Scientist: The starting design is an antibody Fv against a bacterial nucleotidyltransferase.

Target: MGKREIFQYIRENKPELEERFAVGKLGLFGSFVREEETAGSDIDLLVSFRREIDLFHFLELKNFLEDHLGKEVDLVMESALKPEIGKRILSEVEYV

Starting design: VH: QVQLQESGPGLVKPSQTLSLTCSFSGFSATDPVYGVGWIRQPSGKGLEWLAYIHGDDKEFYNPSLKSRLTISKDTSKNQVSLKITSVTAADTAVYFCARSSDEGFDYWGQGTLVTVSS VL: DIQMTQSTSSLSASVGDRVTITCRASQRISGFLAWYQQKPGKAVKLLIYYTSNLLSGVPSRFSGSGSGTDYTLTISSLQQEDFATYFCQQTNRLPLTFGQGTKLEIK

Co-folded model of the target and the binder:
């Protein structure tokens, strides 16, 4: 599974992600967006929510994505980005 | 201003149901950005997460105890309750309730000791 | 389930010391790790989430670091009010799990 398959999955499931999990934006970054992934690579996703959420809501979404993508997901909240690391992530992220 | 307080029976006999209540203020039981969880600490042991109820009423349980646990919410009183059926001495612990946010369990009660003894 | 291990149950230190508390996960947790402080007679306090993010109001002498399975809490110059028990918690997968705690005692 690579970049295009991940984007296709997110596009096809966007209504459920928005309705069930309050997802605003969801983007791919890291090795998968650069197409440099290895067999052991995690899928790096950047998320924003349409409202504030709690830890359990976040975990439910993360587990849902992992179960459907069949790989570990490193799910990062846009609101939790630190300035230095955030600049790098935001420069490469591709949103669906 | 966020505060949580546990109340419980102190002493419960084996095989009975343990009932705990968390009363809280400073946030609403229906606010979808928060939820309330229960964590316990047996004497000299670590913390064990038991259950959680979200502001939108979704419930989560530790699978190791799921068949014995029921979490519920009274939104008009800002209270969350936990019931544990068929208690044994292994259920003796300090029981905490805590608010969950996107950061983690950010506010905790002071805990209530429950002893299971004949 | 992800087991969290704090290999040191008790640490003795003096005011002004640099203290490091370690936590190891039984599998990779991708930085989803929190630190809590517990003092007798007081509510448990969340200090750090997502490895290194300090909660508002937590003194800057507290810092967190780590990756993969190995995480640390550091207090750069120990103060009298820092004597407590410290727990790590993974927030990567349910069920949420905690370390056994490390009690930091005055030397």
């Amino acid at each position: 599974m690579g970049k295009r398959e991940i984007f296709q999955y997110i596009r096809e499931n966007k209504p459920e992600l928005e309705e069930r999990f309050a997802v605003g934006k969801l983007g791919l970054f890291g090795s998968f967006v650069r197409e440099e992934e290895t067999a052991g690579s995690d899928i790096d996703l950047l998320v924003s929510f349409r409202r504030e959420i709690d830890l359990f809501h976040f975990l439910e979404l993360k587990n849902f994505l992992e179960d459907h993508l069949g790989k570990e997901v490193d799910l990062v909240m846009e609101s939790a980005l630190k300035p230095e690391i955030g600049k790098r992530i935001l420069s490469e992220v591709e949103y669906v | 201003q966020v505060q949580l307080q546990e109340s419980g029976p102190g002493l419960v006999k084996p095989s009975q149901t343990l009932s705990l209540t968390c009363s809280f203020s400073g946030f609403s039981a229906t606010d979808p950005v928060y939820g309330v969880g229960w964590i316990r600490q047996p004497s000299g042991k670590g913390l064990e997460w038991l259950a959680y109820i979200h502001g939108d009423d979704k419930e989560f349980y530790n699978p190791s105890l799921k068949s014995r646990l029921t979490i519920s919410k009274d939104t008009s009183k800002n209270q969350v309750s936990l019931k544990i059926t068929s208690v044994t001495a292994a259920d003796t612990a300090v029981y905490f309730c805590a608010r969950s946010s996107d950061e983690g369990f950010d506010y905790w009660g002071q805990g209530t000791l429950v002893t299971v003894s004949s | 389930d992800i087991q969290m291990t704090q290999s040191t149950s008790s640490l003795s230190a003096s005011v002004g010391d640099r203290v490091t508390i370690t936590c190891r996960a039984s599998q990779r947790i991708s930085g989803f790790l929190a630190w809590y402080q517990q003092k007798p007679g007081k509510a448990v306090k969340l200090l750090i989430y997502y490895t290194s993010n300090l909660l508002s109001g937590v003194p800057s002498r507290f810092s967190g670091s780590g990756s993969g399975t190995d995480y640390t809490l550091t207090i750069s110059s120990l103060q009298q009010e820092d004597f407590a028990t410290y727990f790590c918690q993974q927030t990567n997968r349910l069920p949420l799990t905690f370390g056994q705690g490390t009690k930091l005692e005055i030397k």

How does it sit?

Colleague: It centres on the target's helical residues L55 and F56. Heavy W49, Y52, F60 and F105 gather around F56, while light L94 and L96 between them cover L55, F56 and L59. These structures and all effects on binding come from a prediction model, not from experiments. Numbering runs sequentially along each chain, and residues not introduced as heavy or light are the target's.

Scientist: With that as the baseline, what does heavy Y34F do?

Colleague: The tyrosine only grazes D54, and the change is predicted to be tolerated, without gain. Phenylalanine is just as peripheral, so the hydroxyl seems dispensable. The baseline stays.

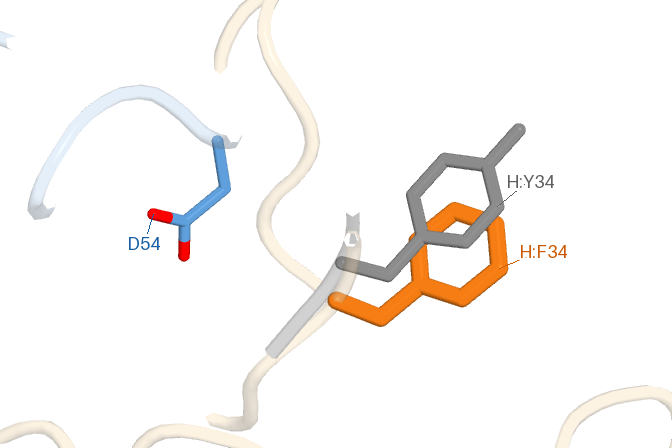
Heavy Y34F beside target D54, with the old side chain gray, the new one orange and the target's residues blue. The close-ups each come from a single predicted structure, whose polar contacts are dashed; the discussion ignores those that don't recur across predictions.

Scientist: And heavy F105Y + light R93F?

Colleague: Heavy F105 rests against F56, and light R93 forms a salt bridge with E66. This design is expected to be a weaker binder and is set aside. It cannot be placed reliably on the target, so no contacts show which change is responsible.

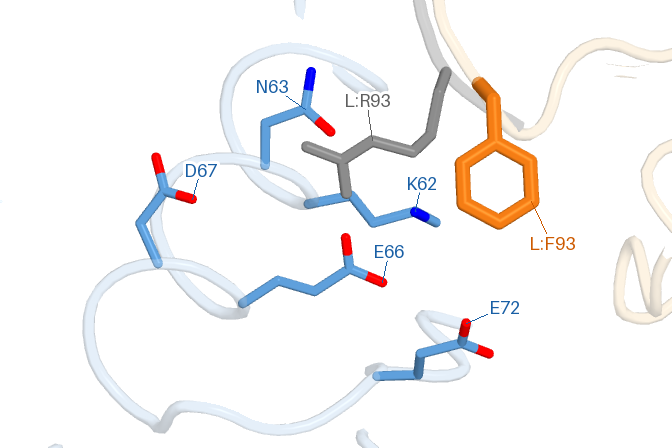
Light R93F with target K62, N63, E66, D67 and E72.

Scientist: What about heavy D102Y?

Colleague: The aspartate lies against I53 and D54, with a backbone hydrogen bond to I53. The modelled interaction gets stronger, making this the baseline. Tyrosine keeps those contacts and reaches M77, while heavy S100 gains a hydrogen bond to D54. A ring probably suits this largely hydrophobic patch better than a negative charge beside D54.

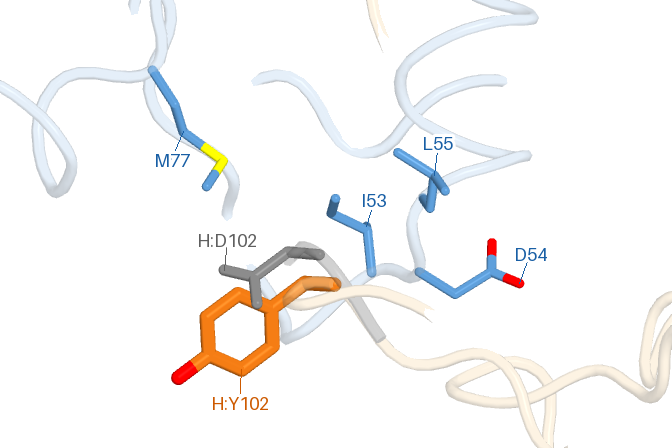
Heavy D102Y with target I53, D54, L55 and M77.

Scientist: Next door, heavy S101N?

Colleague: The serine bonds to L55, backbone to backbone. Predicted binding is about level, so serine stays. Asparagine keeps that bond, which needs no particular side chain. The light chain gains contacts with K62 and N63, perhaps offsetting those heavy S100 loses with D54 and F56.

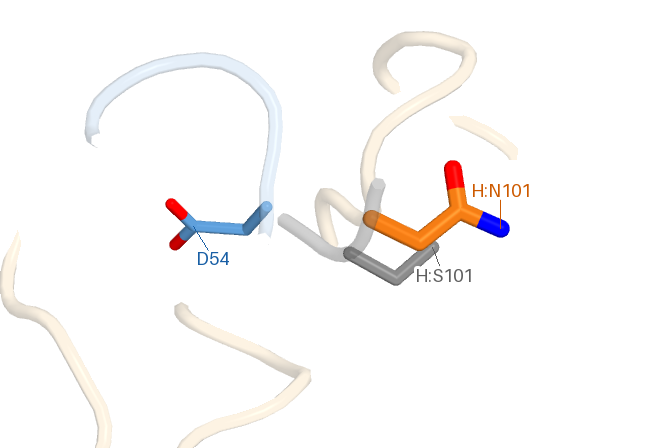
Heavy S101N near target D54.

Scientist: How does heavy Y102F compare?

Colleague: The tyrosine touches I53, D54 and M77. Removing its hydroxyl is predicted to be tolerated, leaving the baseline as it is. Phenylalanine holds those neighbours and adds F58, though the backbone bond to I53 and heavy S100's bond to D54 disappear. Nonpolar contact seems to be what counts.

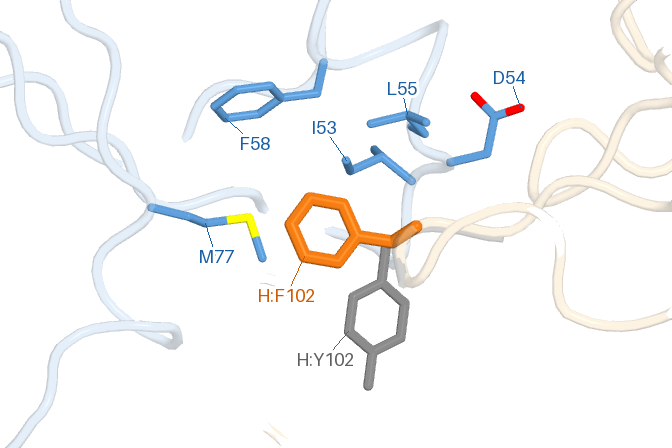
Heavy Y102F with target I53, D54, F58 and M77.

Scientist: What happens with light S30L + L96N?

Colleague: Light S30 hydrogen-bonds to D74, and light L96 sits against L55 and F56. The modelled interaction gets weaker, so neither change is kept. The new leucine touches D74 without bonding, the asparagine hardly reaches the helix, and light F32 loses L75. Either the missing bond or a polar group facing hydrophobic residues could be the cost.

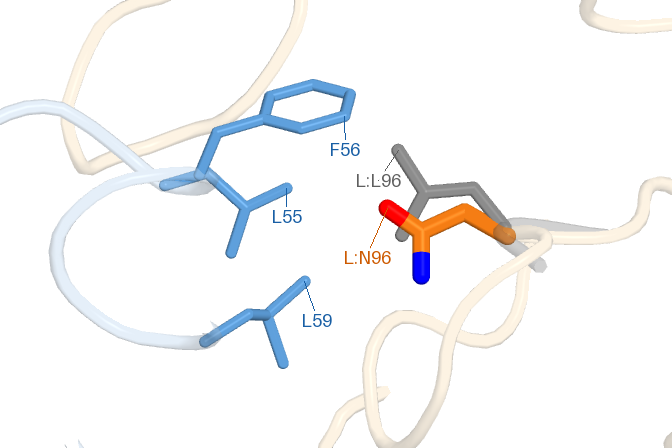
Light L96N with target L55, F56 and L59.

Scientist: And light F32K?

Colleague: The phenylalanine leans on F58 and L75. This design is expected to be a much stronger binder and becomes the baseline. Lysine still touches F58, while forming a salt bridge with D74 and a hydrogen bond to the L75 backbone. Those bonds plausibly outweigh the one light S30 loses with D74.

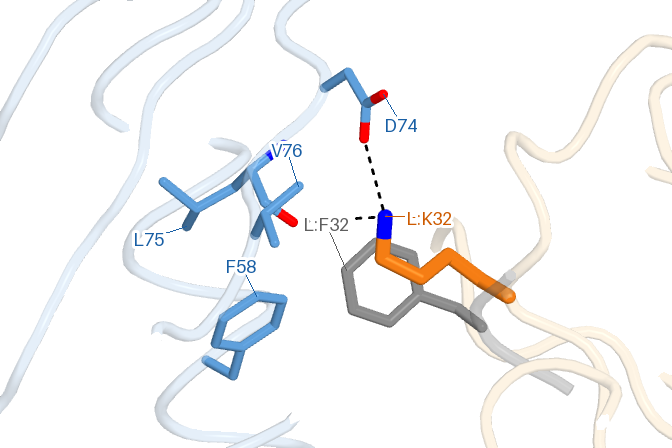
Light F32K with target F58, D74, L75 and V76.

Scientist: What does heavy P32W do?

Colleague: The proline just brushes R51. The change is predicted to be damaging and is dropped. Tryptophan finds no lasting partner, and heavy F60 loses E60, although heavy Y102 gains F58. Proline may help shape the loop, but the contacts don't settle it.

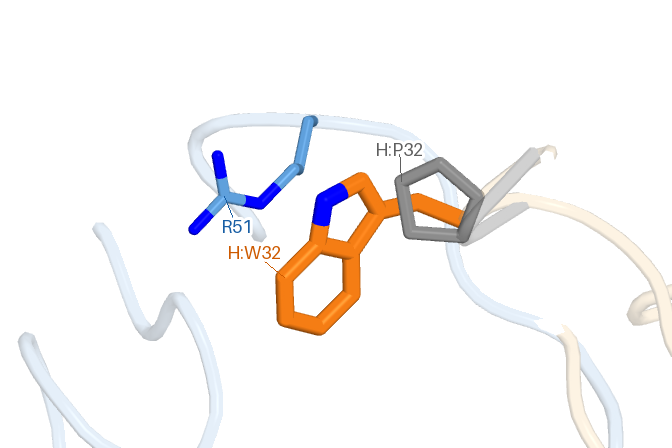
Heavy P32W near target R51.

Scientist: How about heavy Y102I?

Colleague: In this baseline, tyrosine contacts I53 and M77 and bonds to the I53 backbone. The modelled interaction is about as strong, and tyrosine remains. Isoleucine touches I53, D54, F58 and M77, while that bond and light-chain bonds to A80 and K62 go. Apparently the side chain need not be aromatic.

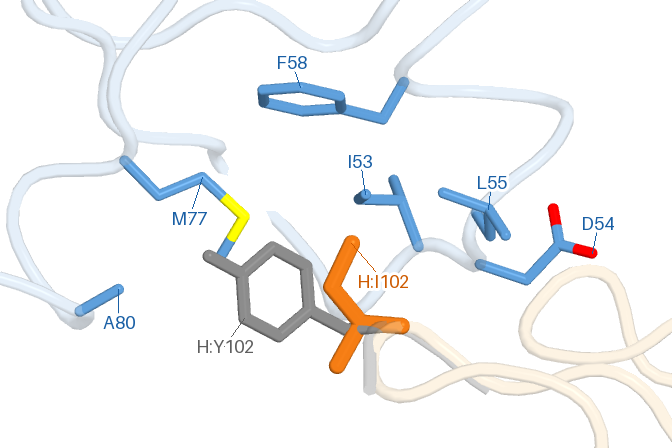
Heavy Y102I with target I53, D54, F58 and M77.

Scientist: And heavy G35K + G104P?

Colleague: These glycines skim D54 and L55, respectively. The pair is predicted to be severely damaging and is discarded. No dependable binding arrangement emerges. Glycine fits tight spaces and permits unusual backbone angles, so crowding or loop distortion at either site is plausible.

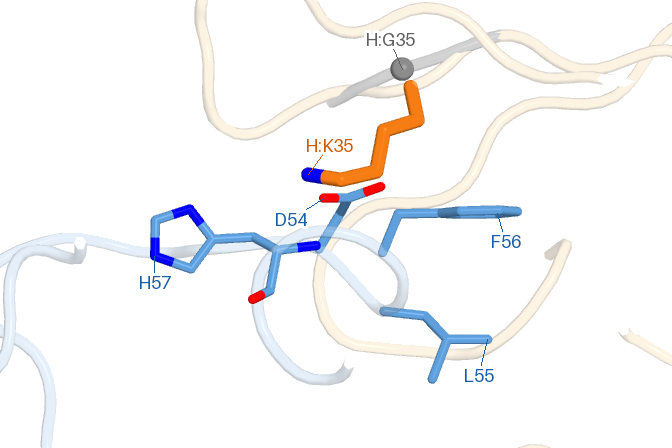
Heavy G35K laid onto the earlier design's pose, with target D54, L55, F56 and H57.

Scientist: What about heavy K58G + S101R?

Colleague: Heavy K58 forms a salt bridge with E60, close to the like-charged R20, and heavy S101 bonds to the L55 backbone. The modelled interaction gets far weaker, so the baseline stands. Glycine loses touch with the target, while arginine keeps the backbone bond and pairs with E52. Heavy H54 gains contact with target H57, but hydrogen bonds to D54 and A80 vanish. Neither change can be blamed alone.

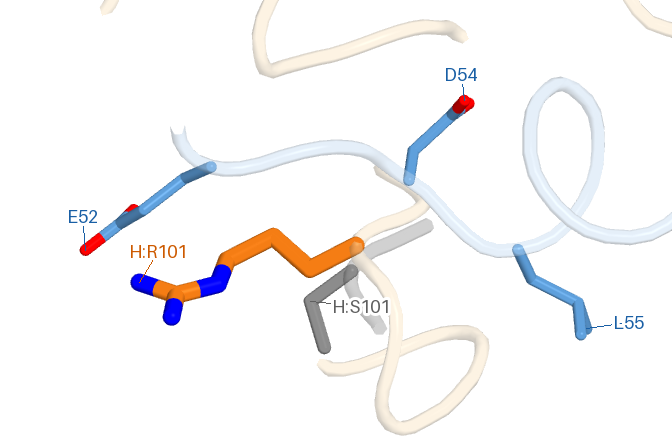
Heavy S101R with target E52, D54 and L55.

Scientist: What does light L94G do?

Colleague: That leucine covers F56 and L59. A much weaker binder is expected, and leucine stays. Glycine makes no stable contact, and heavy F60 slips from E60. Removing the side chain probably leaves part of the hydrophobic helix face uncovered.

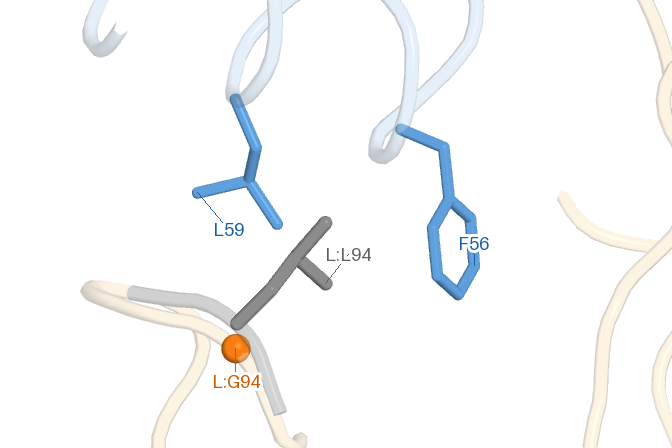
Light L94G with target F56 and L59.

Scientist: And light L96Y?

Colleague: This leucine nestles against L55 and F56. The change is predicted to be highly damaging and is not kept. Tyrosine retains both contacts, adds L59 and bonds to the L55 backbone, while heavy S100 loses its bond to D54. The contacts explain this poorly, though the ring may be too bulky.

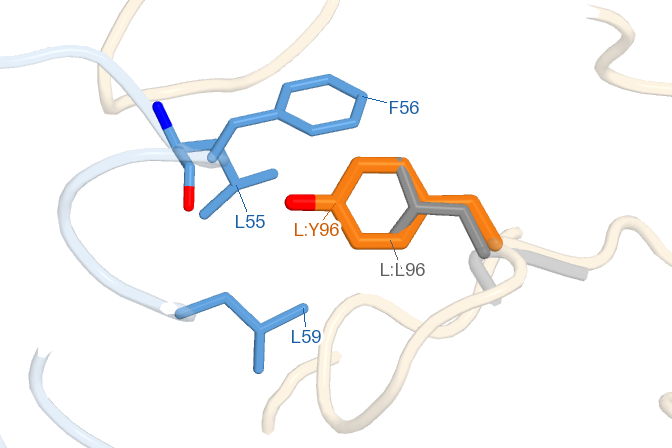
Light L96Y with target L55, F56 and L59.

Scientist: How does heavy P32S + light L96F fare?

Colleague: The proline grazes R51, and the leucine meets L55 and F56. The modelled interaction gets much weaker, so both originals stay. Serine has no consistent contact, and phenylalanine touches L55, F56 and L59. Crowding by a ring would fit the tyrosine result, but losing proline may contribute too.

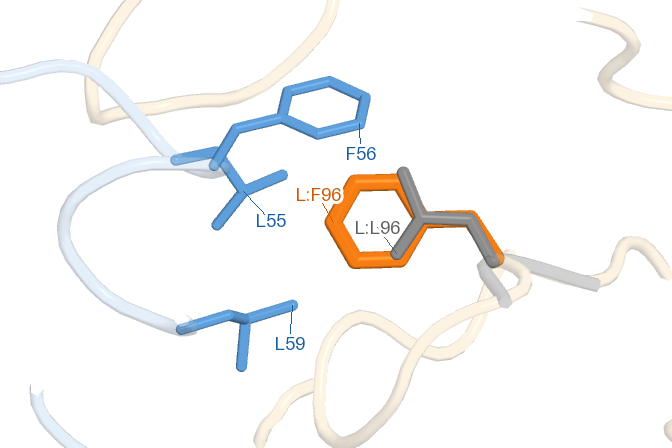
Light L96F with target L55, F56 and L59.

Scientist: What about heavy V33G + light Y50V?

Colleague: Heavy V33 touches E52 and shares a backbone bond with D54, while light Y50 rests on A80. The pair is predicted to be advantageous and joins the baseline. Glycine only skims R51 through D54, and the new valine has no regular partner. Heavy Y102 gains F58, while light N92 loses its bond to K62. Smaller residues may let the loops settle differently, but the contacts offer no clear explanation, and neither change can take sole credit.

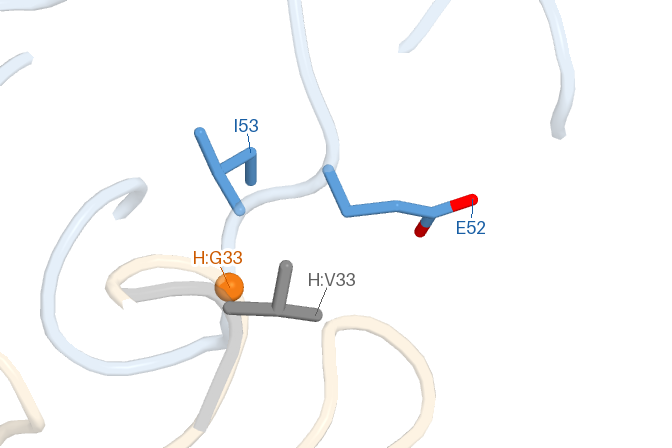
Heavy V33G with target E52 and I53.

Scientist: And light R93E?

Colleague: The arginine forms salt bridges with E66 and E72 but lies near the positive K62. Reversing its charge is predicted to be tolerated, with the baseline unchanged. Glutamate merely brushes L59, light N92 regains its bond to K62, and heavy K58 no longer sits near R20. Reduced repulsion may balance the lost bridges.

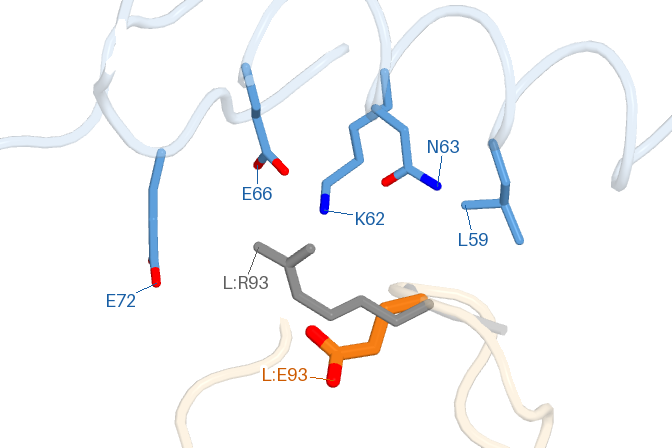
Light R93E with target L59, K62, E66 and E72.

Scientist: What does heavy K58T do?

Colleague: The lysine pairs with E60, near R20. Predicted binding hardly moves, so lysine stays. Threonine scarcely reaches E60, suggesting that the salt bridge is worth little once repulsion from R20 is counted.

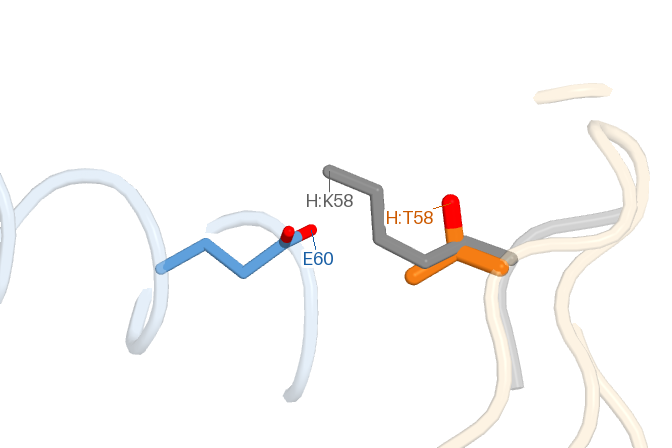
Heavy K58T near target E60.

Scientist: And heavy Y102W?

Colleague: The tyrosine now lies against I53, F58 and M77, with its backbone bond to I53. A comparable binder is expected, and tyrosine is retained. Tryptophan makes the same contacts, while light N53 loses its bond to A80. The larger ring seems to fit without adding anything.

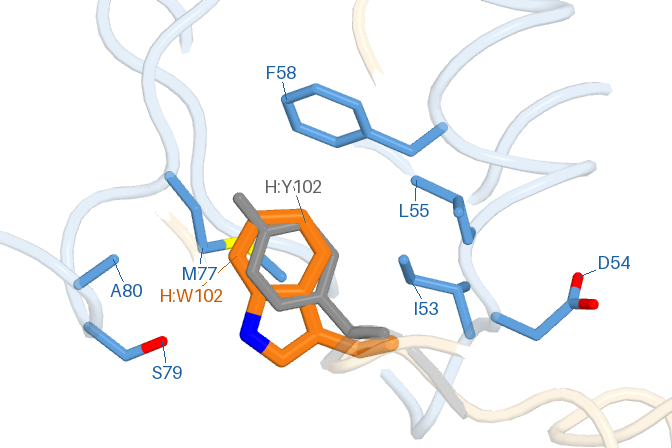
Heavy Y102W with target I53, F58, M77 and A80.

Scientist: Which design comes out best overall?

Colleague: The one carrying heavy V33G + D102Y and light F32K + Y50V, which is expected to be a far stronger binder than the start.

Its sequence: VH: QVQLQESGPGLVKPSQTLSLTCSFSGFSATDPGYGVGWIRQPSGKGLEWLAYIHGDDKEFYNPSLKSRLTISKDTSKNQVSLKITSVTAADTAVYFCARSSYEGFDYWGQGTLVTVSS VL: DIQMTQSTSSLSASVGDRVTITCRASQRISGKLAWYQQKPGKAVKLLIYVTSNLLSGVPSRFSGSGSGTDYTLTISSLQQEDFATYFCQQTNRLPLTFGQGTKLEIK

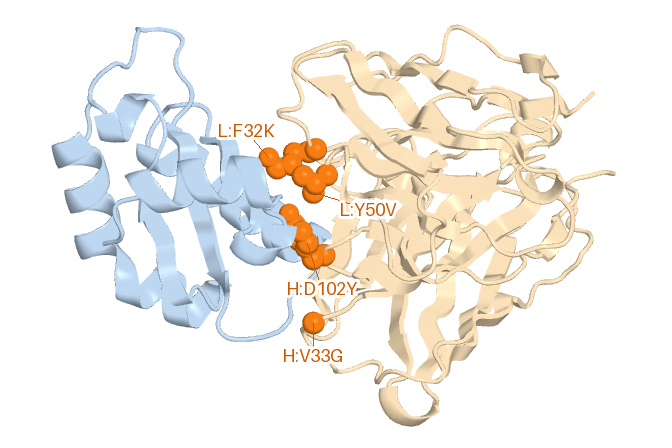
The whole final complex, with the target pale blue, the binder pale orange and side chains that differ from the start as orange spheres.

Scientist: So what does this target want from a binder?

Colleague: The predictions favor a snug hydrophobic cover over L55, F56 and L59, with leucines at light 94 and 96 alongside the aromatic heavy W49, Y52, F60 and F105. They favor lysine at light 32, facing D74 and the L75 backbone, and a sizeable hydrophobic residue at heavy 102 that reaches M77, where tyrosine, phenylalanine, isoleucine and tryptophan do similarly. Smaller residues at heavy 33 and light 50 are favored as a pair, while the salt bridges from heavy 58 and light 93 each look replaceable.

They argue against stripping the side chain from light 94, putting a ring at light 96 or tryptophan at heavy 32, and replacing the glycines at heavy 35 and 104 together with lysine and proline.